Antibody Fv variants against Mycobacterium tuberculosis MT1330

Target, the uncharacterized protein MT1330: MFTRRFAASMVGTTLTAATLGLAALGFAGTASASSTDEAFLAQLQADGITPPSAARAIKDAHAVCDALDEGHSAKAVIKAVAKATGLSAKGAKTFAVDAASAYCPQYVTSS

Starting Fv, with heavy (HC) and light (LC) chains each numbered sequentially: VH: EVQLVQSGAEVKKPGASVKVSCKASGYTFTSRSIHWVRQAPGQGLEWIGGILLAFGVPIYRRKFQGRVTMTADTSTSTVYMELSSLRSEDTAVYYCARLSRRGFDYWGQGTLVTVSS VL: DVQVTQSPSSLSASVGDRVTITCRSSQSLLLYGGRIFLSWYLHKPGKAPQLLIYEISKRASGVPDRFSGSGSGTDFTLTISSLQPEDFATYYCMQFGSDPITFGQGTKVEIK

Backbone model:
Amino acid sequence: MFTRRFAASMVGTTLTAATLGLAALGFAGTASASSTDEAFLAQLQADGITPPSAARAIKDAHAVCDALDEGHSAKAVIKAVAKATGLSAKGAKTFAVDAASAYCPQYVTSS
Amino acid sequence: EVQLVQSGAEVKKPGASVKVSCKASGYTFTSRSIHWVRQAPGQGLEWIGGILLAFGVPIYRRKFQGRVTMTADTSTSTVYMELSSLRSEDTAVYYCARLSRRGFDYWGQGTLVTVSS
Amino acid sequence: DVQVTQSPSSLSASVGDRVTITCRSSQSLLLYGGRIFLSWYLHKPGKAPQLLIYEISKRASGVPDRFSGSGSGTDFTLTISSLQPEDFATYYCMQFGSDPITFGQGTKVEIK
Repeated sequence: MFTRRFAASMVGTTLTAATLGLAALGFAGTASASSTDEAFLAQLQADGITPPSAARAIKDAHAVCDALDEGHSAKAVIKAVAKATGLSAKGAKTFAVDAASAYCPQYVTSS
Repeated sequence: EVQLVQSGAEVKKPGASVKVSCKASGYTFTSRSIHWVRQAPGQGLEWIGGILLAFGVPIYRRKFQGRVTMTADTSTSTVYMELSSLRSEDTAVYYCARLSRRGFDYWGQGTLVTVSS
Repeated sequence: DVQVTQSPSSLSASVGDRVTITCRSSQSLLLYGGRIFLSWYLHKPGKAPQLLIYEISKRASGVPDRFSGSGSGTDFTLTISSLQPEDFATYYCMQFGSDPITFGQGTKVEIK
């Protein structure tokens, strides 16, 4: 399950670092990751998004780009991400922006 | 090499349901969405909906919401469309098609669904 | 919803004629990722539709160069520069950069 935490009291180092670090470490040790993948996972961590695994996050990020390539609107993609990941609308938007910025940046700057 | 192969023709009575299958091969099944498009006799092409397979999320045209269900079985690379509460105006050839950056680049052979009393 | 409307609904032409079909969208089709999501299809009775043109003007694989597309904004055109006997069919434009996906009503090209 993807998770996102907020609130200023939880913004410190505990929420972001612990969550992303566990998922990234678990899959970085078993998979060949590119420097783009590492930058994407770091951005998710910085944004407080915890994927269930590095592999799942990367798979879903490519799915975001594939859907944008098919002409689906950013809103439709964000809605699909929210449904598939269980993230809030805001968390799903952040995930989709991070994914597109990493793997299909042409869609981030279009508006 | 990409192929979409659909199930055979169906004859149904008004009020019944029909379930059409579409088996995909020659590419990574979840990498593209699969959509359904129909053509009634003497009419143009009409998009019904699609399923974003990577997310497992269907999108339906509003006209068909409540009567259509699109599902997939990833183990068999097969998509299904079920249309319920059939009417005579649902008589059509139903196509599945793969959506890519180019549009619908590969199509199934079509499945004739006839609804008659 | 973005509607696309074709003109004419049908036409008759001879082998060798230049044929032009227009497609008009109800809203301007805007660039998205550097692309406009408008494609053209050929459909013959008893066969599946066939992709001809994508991104307004790009020919799909195996499509003869007598087929060309152009346009911008709300106005798009499919041109067959020299009509061949195998080109009689119904032609559809489609936009897919906005949900729902919408087709034009079709243009039937009949050979005299």

Every structure and binding outcome below came from computation, and none was measured in an experiment.

Round 1. HC F55V with HC S100N sharply lowered predicted affinity relative to the starting design. In CDR-H2, F55 had rested on a hydrophobic helical patch formed by target A63, V64, A80, V81 and A84, while S100 in CDR-H3 had only grazed target D69 and E70. The variant could not be placed reliably on the target. Valine was probably too short to cover the patch, although the two edits were not separated. The starting design remained the current lead.

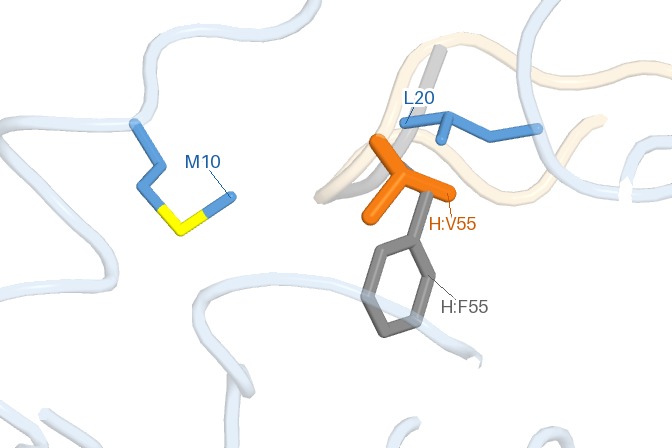
HC F55V near target M10 and L20, with the old binder laid onto the new pose, the old side chain in gray, the new one in orange and target residues in blue. These views use one predicted model apiece and draw its polar contacts as dashes; the text goes by what most predictions agree on, which may be fewer bonds.

Round 2. LC L30P read as a non-event for modelled binding. Neither leucine nor proline at this CDR-L1 position kept a consistent contact with the target. Nearby, LC Y32 lost its hydrogen bond to the backbone of target H72 and gained packing against target S110, while HC R32 picked up packing against target E70. These shifts may have offset one another, and the edit was not kept.

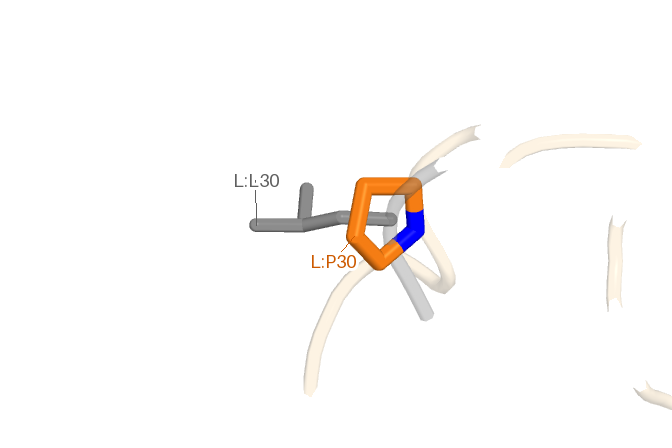
LC L30P, with no target residue close enough to be drawn.

Round 3. With HC S33W made, predicted recognition of the target deteriorated severely. S33 in CDR-H1 had hydrogen-bonded to target E70 through both its backbone and its side chain, and the variant gave no trustworthy pose. Tryptophan removed the hydroxyl and added a large ring system, which likely could not fit at such a close polar contact. The serine stayed.

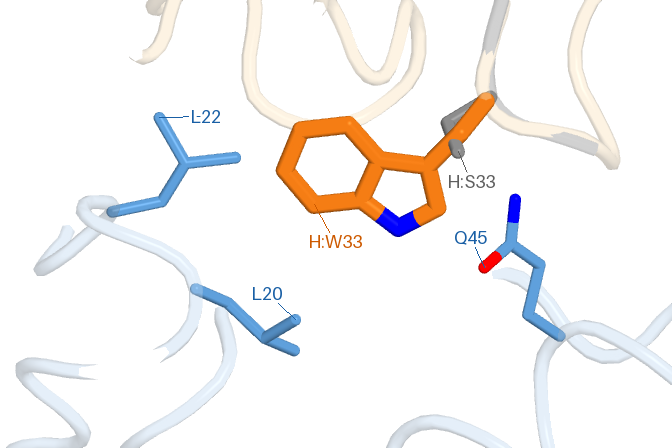
HC S33W near target L20, L22 and Q45, with the old binder laid onto the new pose.

Round 4. LC F96G raised predicted affinity. The CDR-L3 phenylalanine had pressed against target E70, whereas glycine only brushed target E70 and G71. Less contact did not by itself explain the gain. Possibly the ring had crowded the glutamate, and removing it let the surrounding polar groups settle more comfortably. The variant became the current lead.

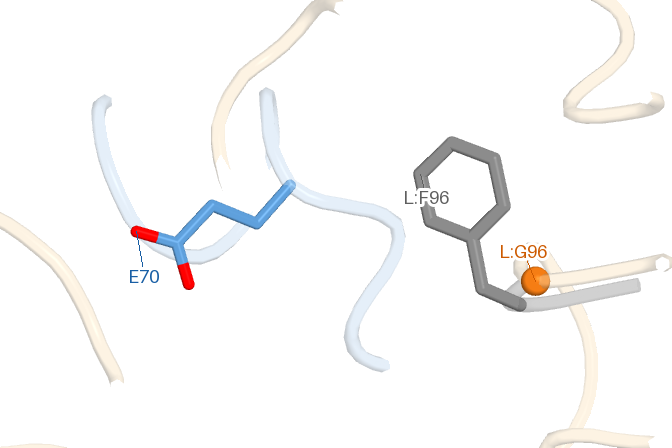
LC F96G beside target E70.

Round 5. HC R32Y with LC R35K amounted to a loss for computed binding. HC R32 had formed a salt bridge with target D66, while the tyrosine merely skimmed target E70. In CDR-L1, R35 had held target D69 by a salt bridge and a hydrogen bond to its backbone, and had also hydrogen-bonded to target Y107. Lysine kept the charge but hardly reached either residue, perhaps because it lacks arginine's length and branched set of hydrogen-bond donors. New contacts from LC Y32 to target S73 and from the LC G33 backbone to target S110 did not compensate. Either edit could have contributed, and both were dropped.

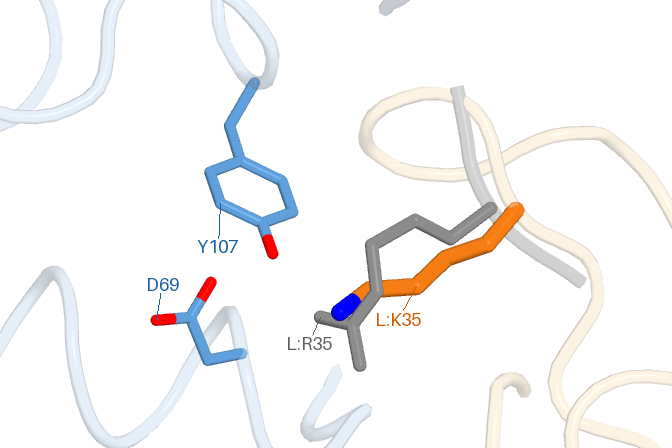
LC R35K beside target D69 and Y107.

Round 6. Once HC S31N and HC F55W were made, modelled recognition improved slightly. HC position 31 stayed in marginal contact with target D66 and E70. W55 covered the same hydrophobic patch as the phenylalanine and added a hydrogen bond to target D60, as an indole NH can. That made it the likelier contributor, although this round alone could not show it. Both edits joined LC F96G in the current lead.

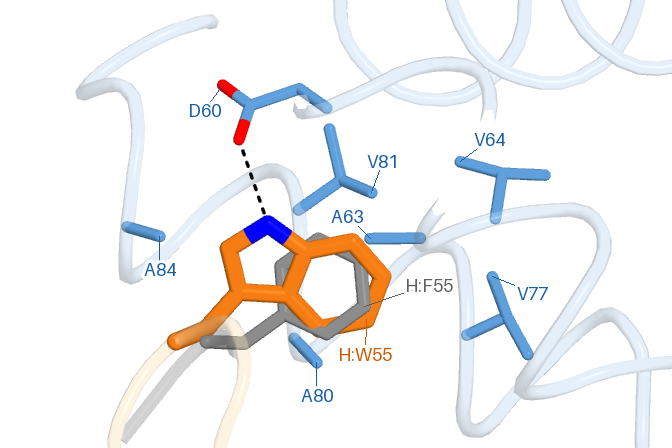
HC F55W among target D60, A63, V64, V77, A80, V81 and A84.

Round 7. The reversion HC N31S left predicted affinity essentially unchanged. Serine, like asparagine, lay at the fringe of target D66 and E70. Since HC W55 was still present, this pointed to the tryptophan as the source of the small gain in round 6. The current lead kept N31.

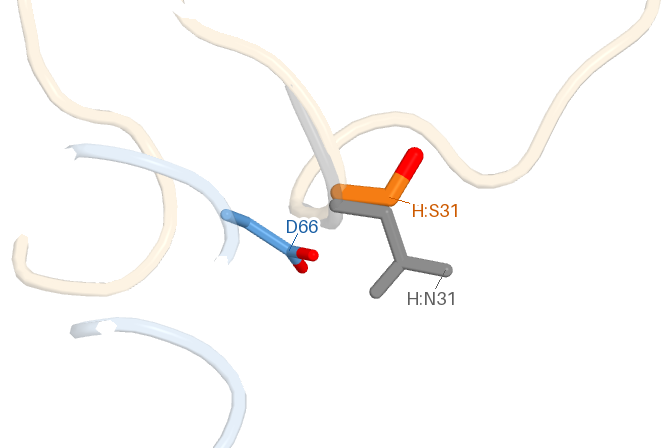
HC N31S beside target D66.

Round 8. HC R32Y with LC F37R came out as a large loss for predicted binding. HC R32 was only lightly engaged in the current lead, as was its replacement. LC F37 in CDR-L1 had lain across target D69, E70 and G71. Arginine retained that packing and added hydrogen bonds to target Y107 and to the backbones of target L68 and D69. Elsewhere, HC I59 gained packing against target H72, but HC S33 lost its backbone hydrogen bond to target E70 and its bond to target H72, and LC Y32 came off target L68. The arginine's new bonds may have come at the cost of shifting the wider interface. Neither edit was kept.

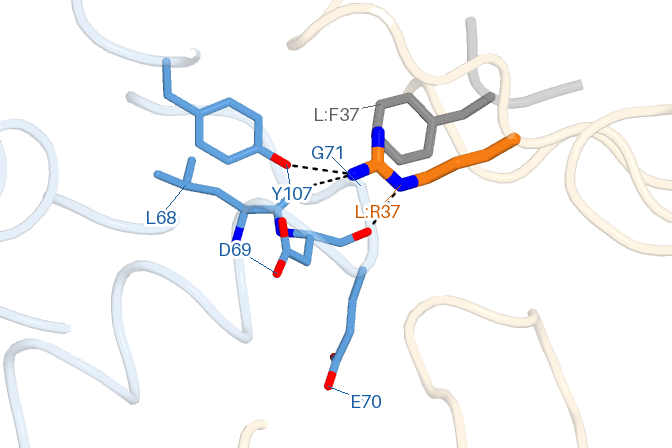
LC F37R among target L68, D69, E70, G71 and Y107.

Round 9. With HC L99H in place, computed recognition deteriorated greatly. Histidine preserved the CDR-H3 leucine's packing against target E70 and added a hydrogen bond to that residue's backbone. However, HC S33 lost its bond to target H72, and LC R35 lost both its salt bridge with target D69 and its bond to target Y107. A rigid ring may have fitted this spot poorly and disturbed its neighbours. The leucine stayed.

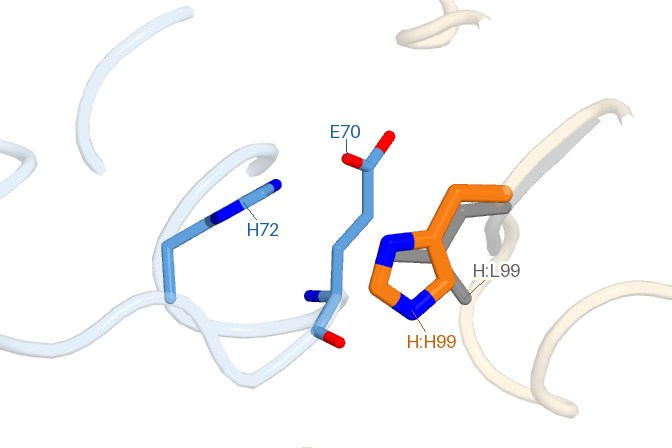
HC L99H beside target E70 and H72.

Round 10. HC V57W with LC G33T steeply lowered expected affinity. V57 in CDR-H2 had sat against target A80 and K83, and G33 in CDR-L1 had just reached target Q106 and Y107. No dependable binding arrangement emerged for the variant. Tryptophan may have been too bulky against the helix, or threonine may have strained a loop that relied on glycine's flexibility. Both edits were set aside.

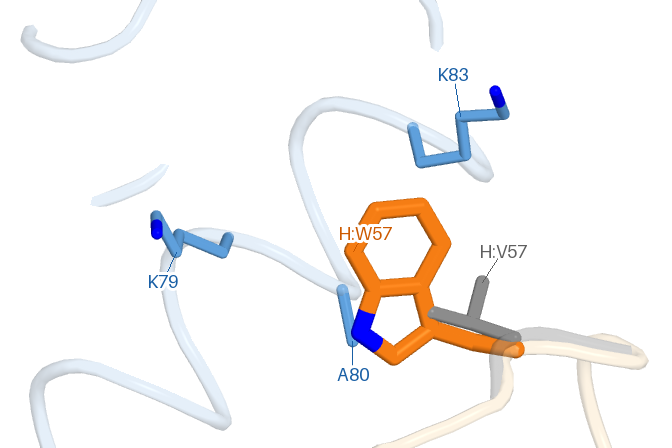
HC V57W beside target K79, A80 and K83.

Round 11. HC N31H with HC L99K was roughly neutral for modelled binding. HC position 31 remained peripheral. K99, like the earlier histidine, packed against target E70 and hydrogen-bonded to its backbone. The salt bridge from LC R35 to target D69 was lost, along with hydrogen bonds from LC Y32 to the target A74 backbone and from LC D99 to target S73. Lysine's flexible chain and positive charge may have suited this acidic stretch well enough to offset those losses, so polarity alone seemed unlikely to explain round 9. The current lead was unchanged.

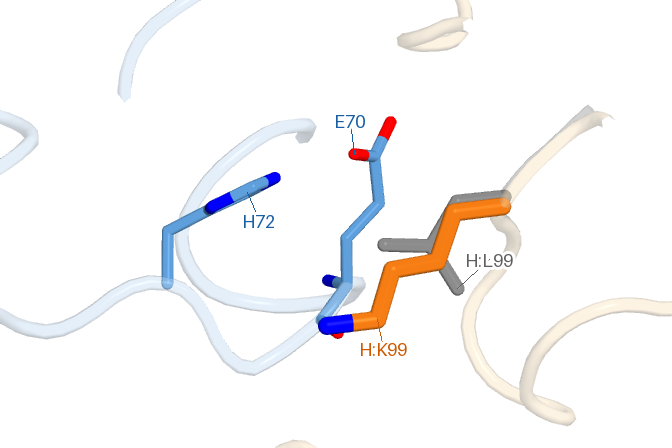
HC L99K beside target E70 and H72.

Round 12. When HC W55F and HC R101H were made, predicted recognition slipped slightly. Phenylalanine still covered the hydrophobic patch but gave up the hydrogen bond to target D60. In CDR-H3, histidine leaned on target D69 as arginine had. HC S33 lost its bond to target H72, while LC Y32 and LC G33 gained contacts with target S73 and S110, respectively. The decline was consistent with undoing the gain of round 6, though R101H may have shared in it. Neither edit was carried forward.

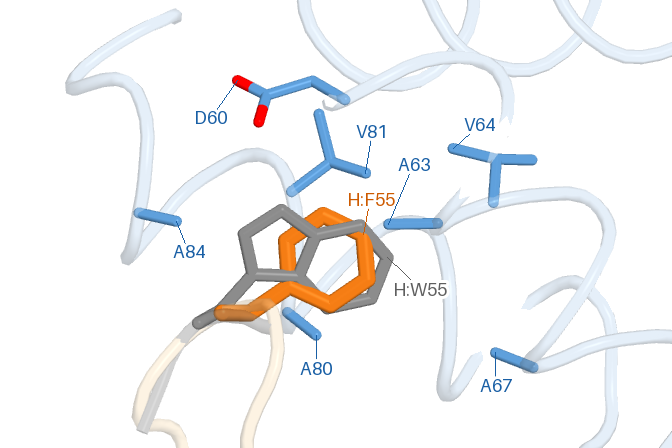
HC W55F among target D60, A63, V64, A67, A80, V81 and A84.

Round 13. HC R101K kept computed affinity about where it was. Both side chains packed against target D69, and LC Y32 traded packing against target Y107 for target S73. Either long, positively charged residue appeared adequate beside this aspartate. The current lead retained arginine.

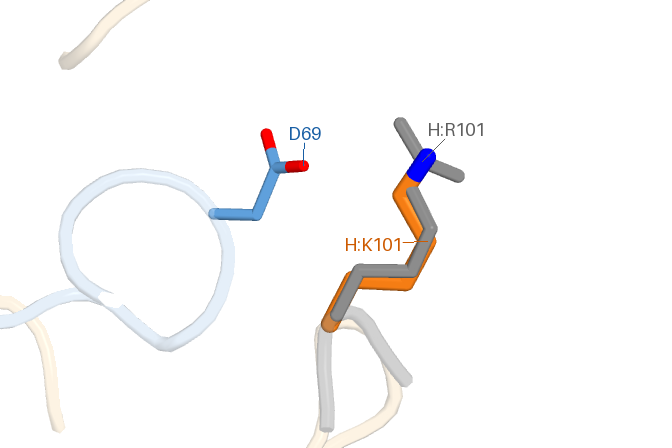
HC R101K beside target D69.

Round 14. HC N31S with HC R32Y counted as neither a gain nor a loss for predicted binding. Both positions had made only glancing contact with target D66 and E70. Serine did the same, and tyrosine brushed E70 alone. Tolerance of R32Y here implicated LC F37R in round 8. It also pointed to LC R35K in round 5, though less firmly, because HC R32 had a salt bridge to lose in that earlier design. The edits were not kept.

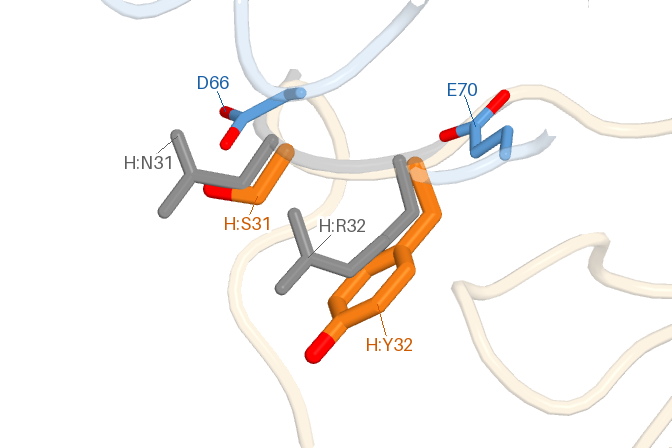
HC N31S and HC R32Y beside target D66 and E70.

Round 15. With HC W55F and LC Y32K made, modelled recognition improved. F55 again kept the hydrophobic packing without the bond to target D60. In CDR-L1, Y32 had packed against target L68 and Y107 and hydrogen-bonded to the target A74 backbone. Lysine instead lay against target G71 and bonded to its backbone, a plausible fit between a flexible donor and a loop carbonyl. Because earlier rounds had slightly favored tryptophan at HC 55, Y32K was the probable source of the gain, although it was never tried alone. This variant became the current lead.

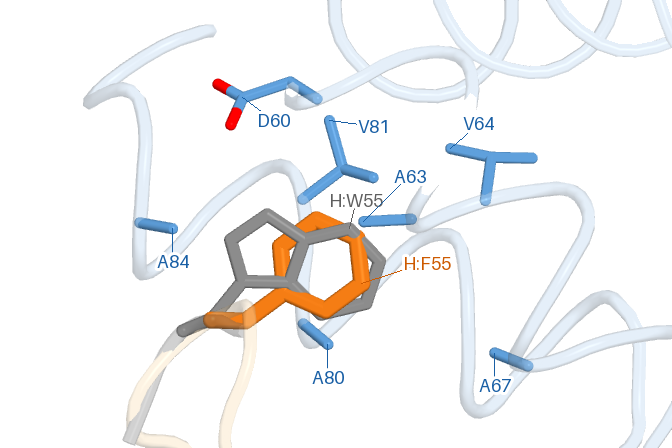
HC W55F among target D60, A63, V64, A67, A80, V81 and A84.

The round 15 design was the best overall, with a confidently modelled interface and far better predicted binding than the start. It carried HC S31N, LC Y32K and LC F96G, with HC 55 back at phenylalanine.

Final Fv: VH: EVQLVQSGAEVKKPGASVKVSCKASGYTFTNRSIHWVRQAPGQGLEWIGGILLAFGVPIYRRKFQGRVTMTADTSTSTVYMELSSLRSEDTAVYYCARLSRRGFDYWGQGTLVTVSS VL: DVQVTQSPSSLSASVGDRVTITCRSSQSLLLKGGRIFLSWYLHKPGKAPQLLIYEISKRASGVPDRFSGSGSGTDFTLTISSLQPEDFATYYCMQGGSDPITFGQGTKVEIK

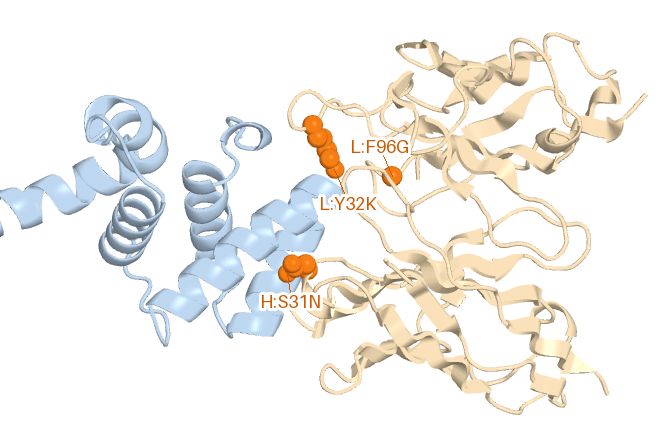
The whole final complex, with the target in pale blue, the binder in pale orange and the side chains that differ from the start as orange spheres.

The predictions favored a binder that covered the target's hydrophobic helical patch while holding the stretch from target D66 to S73. On the patch, they favored an aromatic residue at HC 55, either phenylalanine or tryptophan, with compact HC V57 alongside. Around target E70, they favored a small hydrogen-bonding serine at HC 33, leucine or possibly lysine at HC 99, phenylalanine at LC 37 and glycine at LC 96. Arginine appeared preferable at LC 35 for linking target D69 and Y107, as did lysine at LC 32 for reaching the target G71 backbone. In the final model, HC R32 also paired with target D66, HC L52 met target H72 and LC D99 bonded to target S73. HC 31, HC 32 and LC 30 tolerated change, and HC 101 accepted lysine.

The predictions argued against tryptophan at HC 33 and histidine at HC 99. On the less certain evidence of paired edits, they also disfavored valine at HC 55, arginine at LC 37, lysine at LC 35, and added bulk at HC 57 and LC 33 together. Extra hydrogen bonds at an edited position were no assurance of better predicted binding when the contacts of HC S33 or LC R35 gave way.